# Redesigning a nanobody against a Paenibacillus helix-turn-helix regulator

Target sequence: MMGISEQVRPIIDSKGLNPSELAHLIGCSPQYMHNLLNGSRRWNETTLNKICDALDLEFRVLPKIKERN

Starting nanobody: QVQLVESGGGLVQPGGSLRLSCAASGSISRPTLAGWYRQAPGKQRELVAHILNSRYAYYADSVKGRFTISRDNAKNTVYLQMNSLKPEDTAVYYCNEKRRPPGGGGGVVGVVYDSWGQGTQVTVSS

Backbone model:
Amino acid sequence: MMGISEQVRPIIDSKGLNPSELAHLIGCSPQYMHNLLNGSRRWNETTLNKICDALDLEFRVLPKIKERN
Amino acid sequence: QVQLVESGGGLVQPGGSLRLSCAASGSISRPTLAGWYRQAPGKQRELVAHILNSRYAYYADSVKGRFTISRDNAKNTVYLQMNSLKPEDTAVYYCNEKRRPPGGGGGVVGVVYDSWGQGTQVTVSS
């Protein structure tokens, strides 16, 4: 399973946005956005919700797929 | 092909207001990102405002609190409401829109077309 940054980066690219544009739109610094996207900073729920709303994404937590027993 | 046509520019006194429009034709898709840029004589083109999904907007510091960007999706039109205009706002204003290519799910991931309008002159002078 890919992490949040690994899932979000391709979507940002597919919409033709760069990280600095997105940072400005949601109200954070470009460096903060860069650090989230490269994995050097943890996502918080507030920022994740803003990103998902801006990109028309839904964040979901799913149960693990059972494989044994 | 998408064509963007700006309108609403003109001459206005300091403290006045103008509303710029950017109408898109030739496309049935909404842009990913739309925005306004401006270029004054002898200066580089600078970002004025961006809007994403009608809810997220960014403004250059020089226009915050005075300018408002908005979208009318039914008319395929992006607006820039400019209030409390100053002589420093004098420039040619250009709209820009980014769109995914037409053609459904067969497109190349990450390819986006930039479209630019021809520009509309805004002059703020006594």

Our target was a helix-turn-helix transcriptional regulator from an unclassified Paenibacillus, possibly just one domain of it. The site comprised its helical residues Ser14, Lys15, Glu21, His24, Leu25, Ile26, Lys50, Asp53, Ala54 and Leu55, and its loop residues Gly16, Leu17 and Asp56.

Every structure and binding effect here was computed, and none was measured. Numbering runs sequentially along each chain, without an antibody scheme. Substitutions were always in the nanobody, and each candidate was made from the best design so far, the working design, and compared with it.

## Lys98→Arg/Arg100→Gln

We began with two CDR3 substitutions. The starting nanobody had no reliable pose, so neither old residue had contacts we could assign.

Predicted affinity was far higher, and this became the working design. Arg98 formed a salt bridge with the target's Glu21 and a hydrogen bond to its Gly16 backbone. Gln100 lay against the target's Ser14 and Lys15, hydrogen-bonding to the Ser14 backbone. Arginine's broad guanidinium group may bridge two partners better than lysine's amine, though either substitution could have contributed.

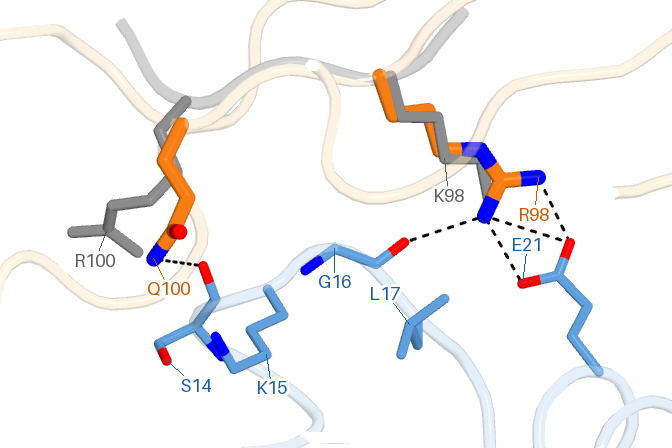
Lys98→Arg/Arg100→Gln beside target Ser14, Lys15, Gly16 and Glu21, with old side chains gray, new ones orange and target residues blue. These views use one predicted model apiece and draw its polar contacts as dashes; the description keeps to bonds found in a majority of the models.

## Asn53→Ser/Tyr56→Gln

In CDR2, Asn53 hydrogen-bonded to the backbone of the target's Asp53 and Ala54. Tyr56 rested on the target's Leu25, Ile26, Asp53 and Ala54, and also hydrogen-bonded to that aspartate.

This candidate was expected to be a much weaker binder, and it had no dependable pose. Serine may have been too short to reach the backbone, and glutamine offered no ring to cover the hydrophobic patch.

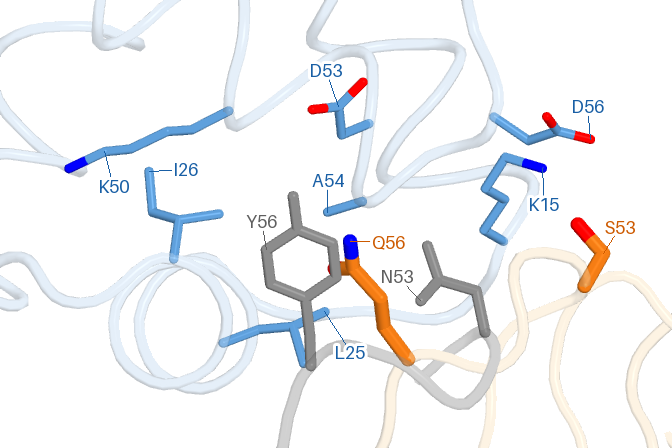
Asn53→Ser/Tyr56→Gln with target Leu25, Ile26, Asp53 and Ala54.

## Ala57→Ile/Tyr58→Asn

Further along CDR2, Ala57 only grazed the target's Leu25, while Tyr58 leaned on its His24 and Leu25.

Predicted affinity was essentially unchanged, so we kept the working design. Both new residues retained their predecessors' contacts, although the nanobody's Asn53 lost its two backbone hydrogen bonds. In this combination, the ring at 58 seemed dispensable.

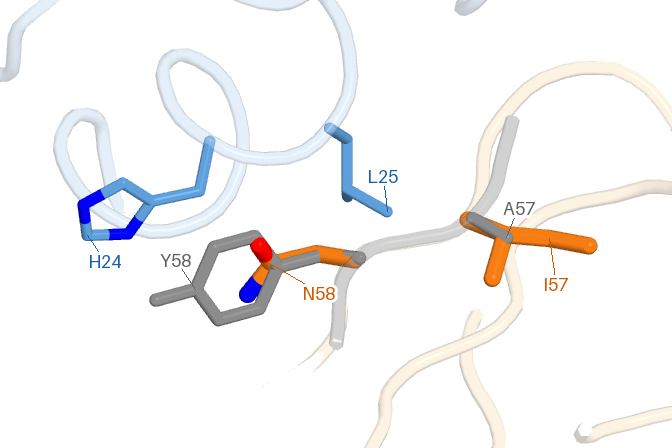
Ala57→Ile/Tyr58→Asn with target His24 and Leu25.

## Thr32→Lys/Asn53→Gln

Thr32, in CDR1, sat against the target's Lys15 and hydrogen-bonded to its backbone. Asn53 held the target backbone at Asp53 and Ala54.

The pair gave far lower predicted affinity, and no pose could be trusted. A lysine facing the target's Lys15 may have been repelled, while glutamine's extra carbon may have misplaced the amide.

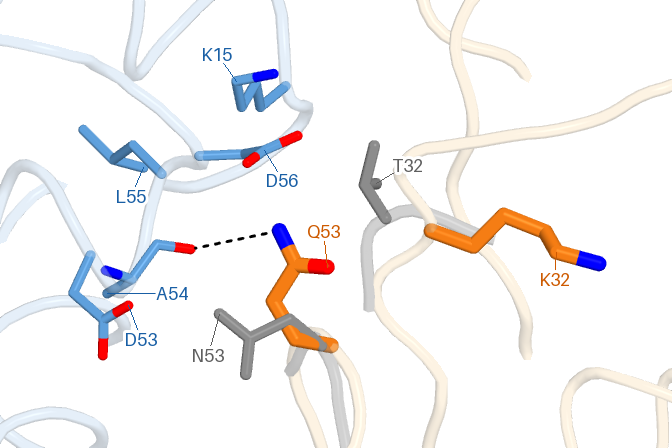
Thr32→Lys/Asn53→Gln with target Lys15, Asp53 and Ala54.

## Arg55→Lys/Ala57→Thr

In CDR2, Arg55 formed a salt bridge with the target's Asp53, and Ala57 brushed its Leu25.

We carried this candidate forward, as it was expected to be a stronger binder. Lys55 kept the salt bridge, and Thr57 lightly touched the target's His24 as well as Leu25. The nanobody's Asn53 lost its bond to the target's Ala54. These small shifts did not clearly explain the gain.

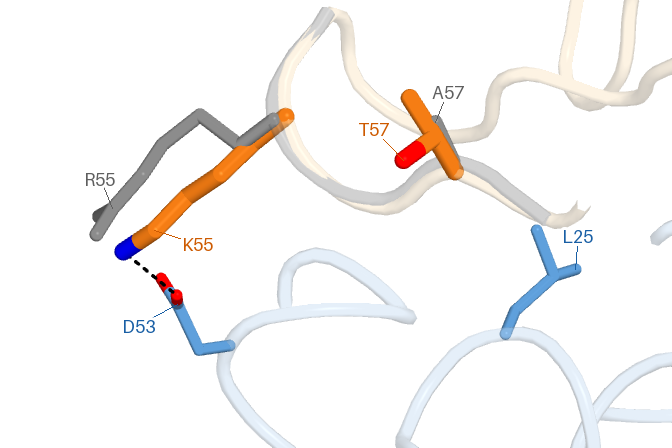
Arg55→Lys/Ala57→Thr with target Leu25 and Asp53.

## Leu33→Phe/Tyr58→Gln

Leu33, in CDR1, nestled against the target's Leu17, and Tyr58 covered its His24 and Leu25.

Predicted affinity came out lower. Phe33 reached the target's Leu17, Glu21 and Leu25, but Gln58 kept only His24. The nanobody's Val112 gained contact with target Ser14, while Thr32 lost target Lys15 and Leu17, and Gln100 also lost Lys15. The bulkier ring may have displaced its neighbours, though the loss at 58 could also have mattered.

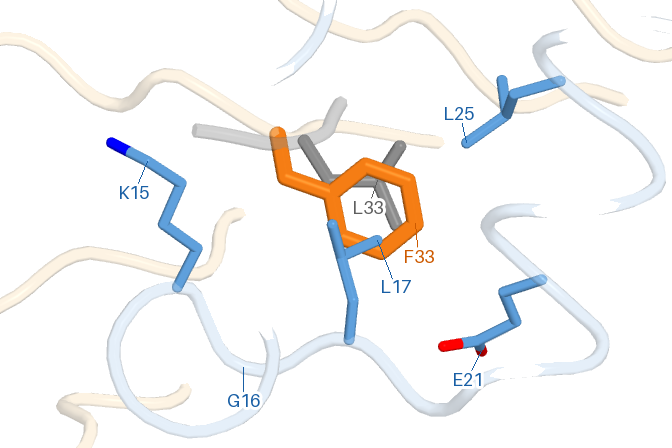
Leu33→Phe with target Leu17, Glu21 and Leu25.

## Tyr58→Leu/Val112→Gln

Here the old residues were Tyr58, on the target's His24 and Leu25, and Val112 of CDR3, on its Gly16.

The result was expected to be a far weaker binder. Yet Leu58 and Gln112 touched the same target residues as before, so the contacts left the drop unexplained.

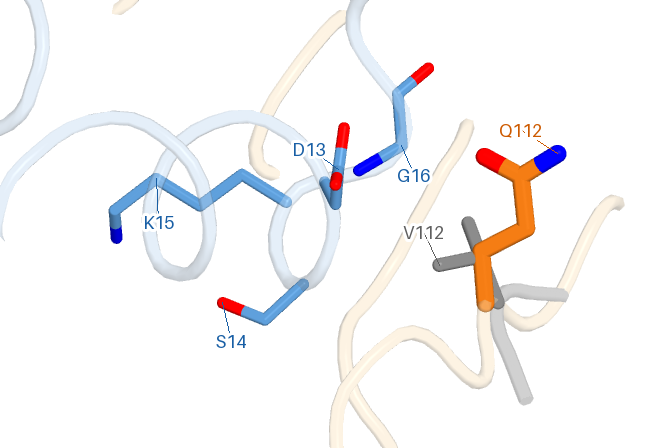
Val112→Gln with target Ser14, Lys15 and Gly16.

## Thr32→Leu/Tyr56→Trp

Thr32 now lay against the target's Lys15 and Leu17. Tyr56 covered the target's Leu25, Ile26, Asp53 and Ala54, with a hydrogen bond to Asp53.

Predicted affinity was higher, making this the new working design. Trp56 kept all of tyrosine's contacts and added the target's Lys50, while Leu32 touched only Lys15. The nanobody's Asn53 regained its bond to target Ala54, although Leu52 lost target Leu17 and Gln100 lost its packing against target Ser14 and Lys15.

Tryptophan plausibly suited this patch by offering a larger hydrophobic face while still donating a hydrogen bond. Its share could not be separated from leucine's.

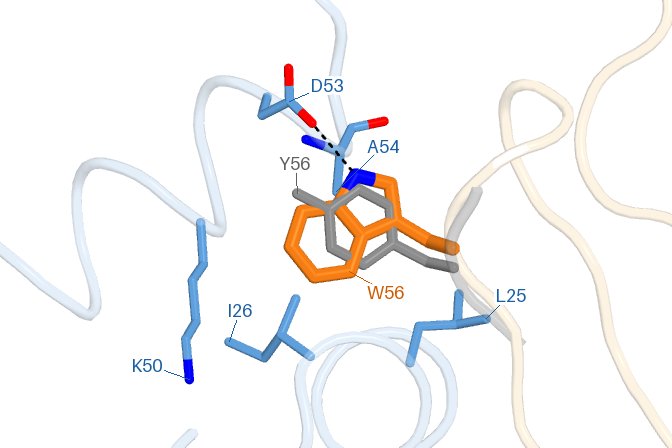
Tyr56→Trp with target Leu25, Ile26, Lys50, Asp53 and Ala54.

## Leu33→Met/Asn53→Val

By now Leu33 contacted the target's Leu17, Glu21 and Leu25, and Asn53 again bonded to the target backbone at both Asp53 and Ala54.

Predicted affinity was much lower, and the pose became uncertain. Valine's side chain cannot form hydrogen bonds, which was a likely cost, and flexible methionine may have fitted less snugly than leucine.

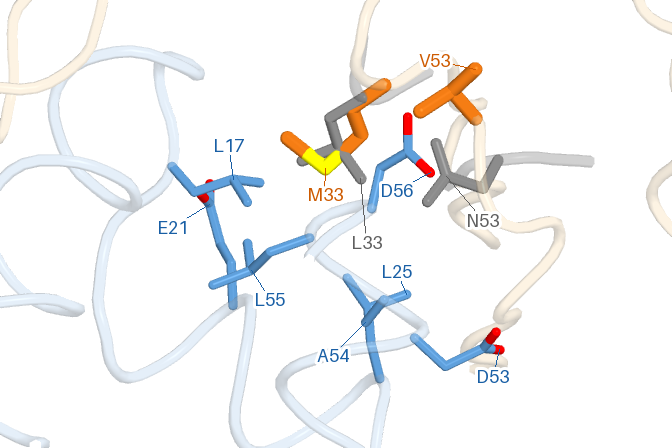
Leu33→Met/Asn53→Val, laid onto the working design's pose, with target Leu17, Glu21, Leu25, Asp53 and Ala54.

## Trp56→Lys/Tyr58→Thr

This candidate replaced two CDR2 aromatics. Trp56 spanned the target's Leu25, Ile26, Lys50, Asp53 and Ala54, and Tyr58 met its His24 and Leu25.

It was expected to be a much weaker binder and found no convincing pose. Removing both rings probably uncovered the hydrophobic patch, and the new lysine would have brought positive charge near the target's Lys50.

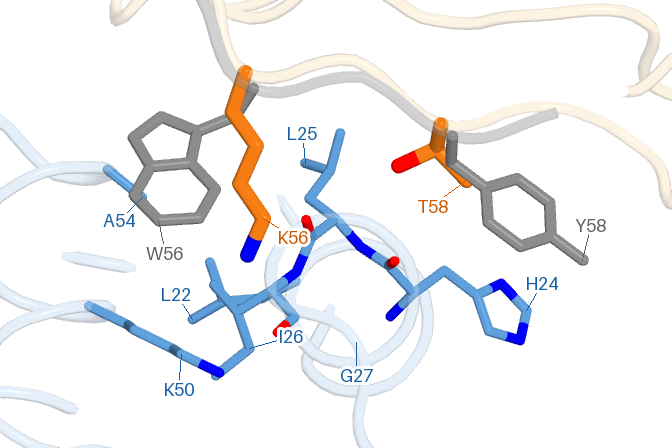
Trp56→Lys/Tyr58→Thr, laid onto the working design's pose, with target His24, Leu25, Ile26 and Lys50.

## Thr57→Leu/Arg98→Glu

Thr57 made only glancing contact with the target's Leu25, whereas Arg98 linked its Gly16 backbone and Glu21.

With these substitutions, predicted affinity was far lower and no reliable pose emerged. Charge reversal was the likelier cause, since it would set one carboxylate against another where the salt bridge had been.

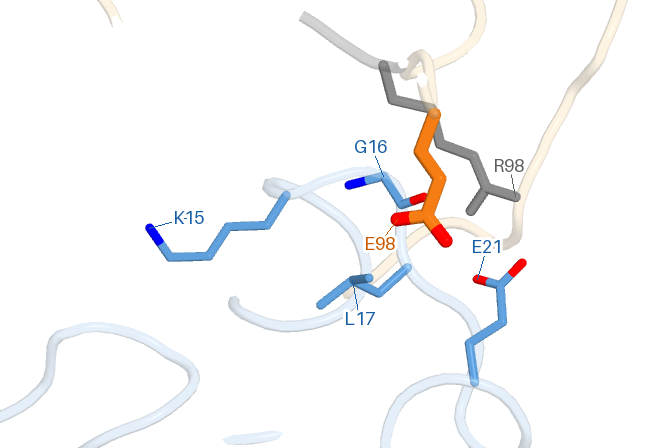
Arg98→Glu, laid onto the working design's pose, with target Gly16 and Glu21.

## Leu32→Gly/Leu33→Ile

Of the neighbouring CDR1 leucines, Leu32 rested on the target's Lys15, and Leu33 on its Leu17, Glu21 and Leu25.

The model pointed to a weaker binder. Gly32 scarcely reached the target's Lys15, and Ile33 kept Leu17 and Glu21 but lost Leu25. New packing by Arg98 on target Gly16 and Gln100 on target Ser14 apparently did not make up for the thinner hydrophobic contact.

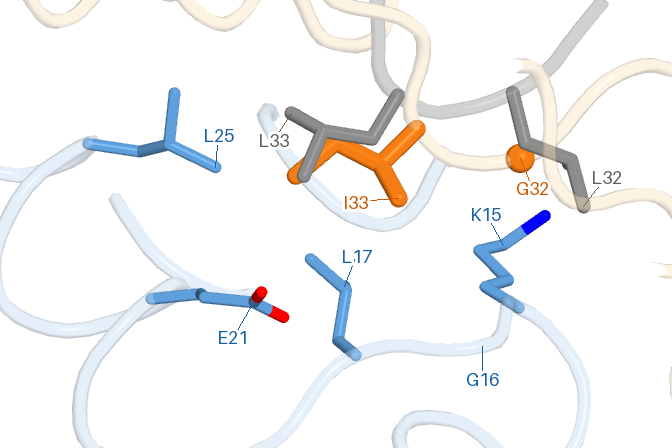
Leu32→Gly/Leu33→Ile with target Lys15, Leu17, Glu21 and Leu25.

## Leu33→Phe/Arg98→Tyr

Both old residues met the target's Glu21. Leu33 also touched its Leu17 and Leu25, and Arg98 also bonded to its Gly16 backbone.

Predicted affinity was much lower, with no credible pose. Tyrosine could not supply the salt bridge, and two rings may have crowded this corner. Phe33 had appeared in a posed candidate earlier, which cast more suspicion on Tyr98.

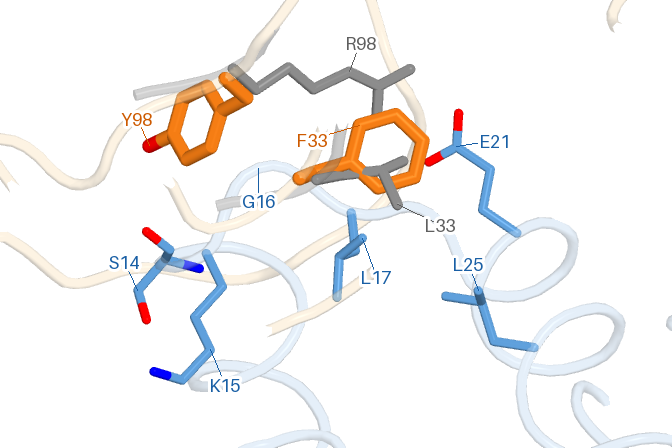
Leu33→Phe/Arg98→Tyr, laid onto the working design's pose, with target Gly16, Leu17, Glu21 and Leu25.

## Arg30→Tyr/Leu33→Lys

In CDR1, Arg30 had no lasting contact with the target, while Leu33 lay across the target's Leu17, Glu21 and Leu25.

This candidate was expected to be a far weaker binder. Tyr30 made no steady contact either. Lys33 kept the target's Leu17 and formed a salt bridge with Glu21, but lost Leu25. The nanobody's Leu52 regained target Leu17, while Asn53 lost its bond to target Ala54 and Val112 left target Gly16. A salt bridge seemed a poor trade for hydrophobic packing, perhaps because Arg98 already paired with that glutamate.

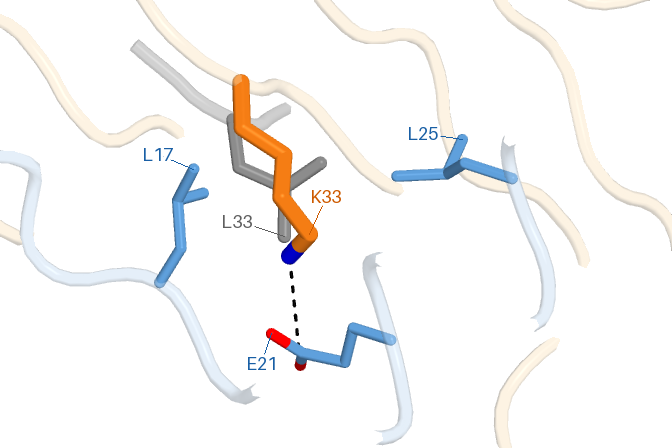
Leu33→Lys with target Leu17, Glu21 and Leu25.

## Arg30→Glu/Arg98→Asn

Of these two arginines, Arg30 had no steady partner, and Arg98 held the target's Gly16 backbone and Glu21.

Far lower predicted affinity followed, along with an unresolved pose. Short, neutral asparagine probably could not span both of Arg98's partners, although an indirect effect from position 30 remained possible.

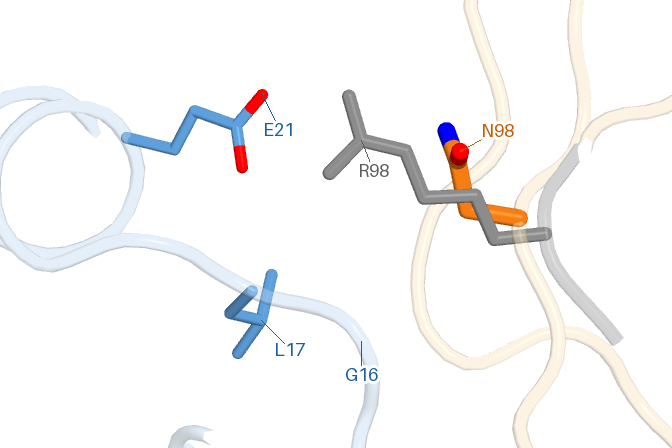
Arg98→Asn, laid onto the working design's pose, with target Gly16, Leu17 and Glu21.

## Leu32→Met/Asn53→Tyr

Leu32 lay against the target's Lys15, and Asn53 bonded to the target backbone at Asp53 and Ala54.

We again had a candidate expected to be a much weaker binder, without a trustworthy pose. Methionine was a fairly conservative replacement, so the likelier problem was tyrosine, whose ring could not reproduce the small amide's geometry.

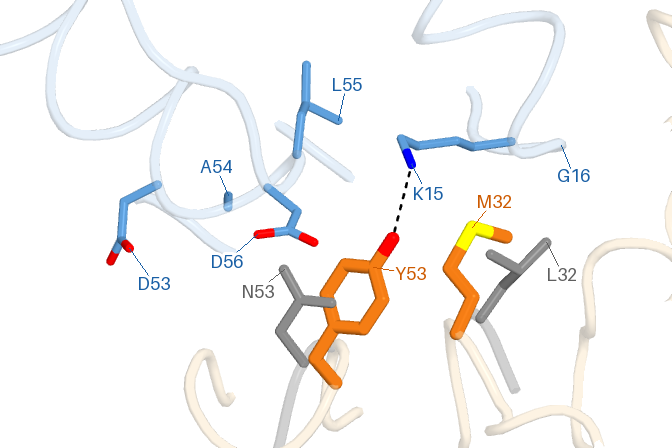
Leu32→Met/Asn53→Tyr, laid onto the working design's pose, with target Lys15, Asp53 and Ala54.

## The resulting design

The best design overall carried Thr32→Leu/Arg55→Lys/Tyr56→Trp/Ala57→Thr/Lys98→Arg/Arg100→Gln. Its predicted affinity was far higher than the starting nanobody's, and its interface was modelled with moderate confidence.

Final nanobody: QVQLVESGGGLVQPGGSLRLSCAASGSISRPLLAGWYRQAPGKQRELVAHILNSKWTYYADSVKGRFTISRDNAKNTVYLQMNSLKPEDTAVYYCNERRQPPGGGGGVVGVVYDSWGQGTQVTVSS

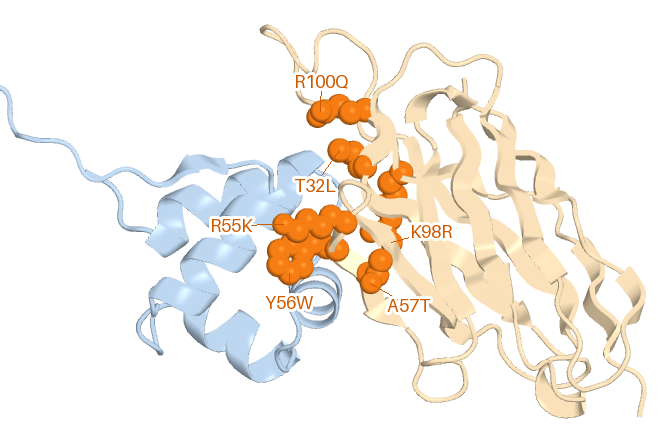
The final complex, with the target pale blue, the nanobody pale orange and side chains that differ from the start as orange spheres.

## What this target wants from a binder

Substitutions came in pairs, so each preference is an inference. The predictions favored a hydrophobic centre around the target's Leu25, with a large aromatic at nanobody position 56, best of all tryptophan, and leucine at 33. The nanobody's Leu52 added packing on target Leu25 and Ala54, and Tyr58 on target His24 and Leu25, though asparagine was tolerated at 58 in one pairing.

Around that centre, they favored arginine at 98 for the target's Glu21 and Gly16 backbone, asparagine at 53 for the target backbone at Asp53 and Ala54, and a positive residue at 55 for the target's Asp53 side chain. The nanobody's Leu32, His50 and Val112 completed the interface, on target Lys15, Glu21 and Gly16 respectively. Gln100 ended with no steady contact.

The predictions argued against replacing the nanobody's Asn53 or Arg98, or putting a non-aromatic residue at 56, since every such candidate lost its pose. They also disfavored every pair that replaced Leu33, even when the substitution added a contact or a salt bridge.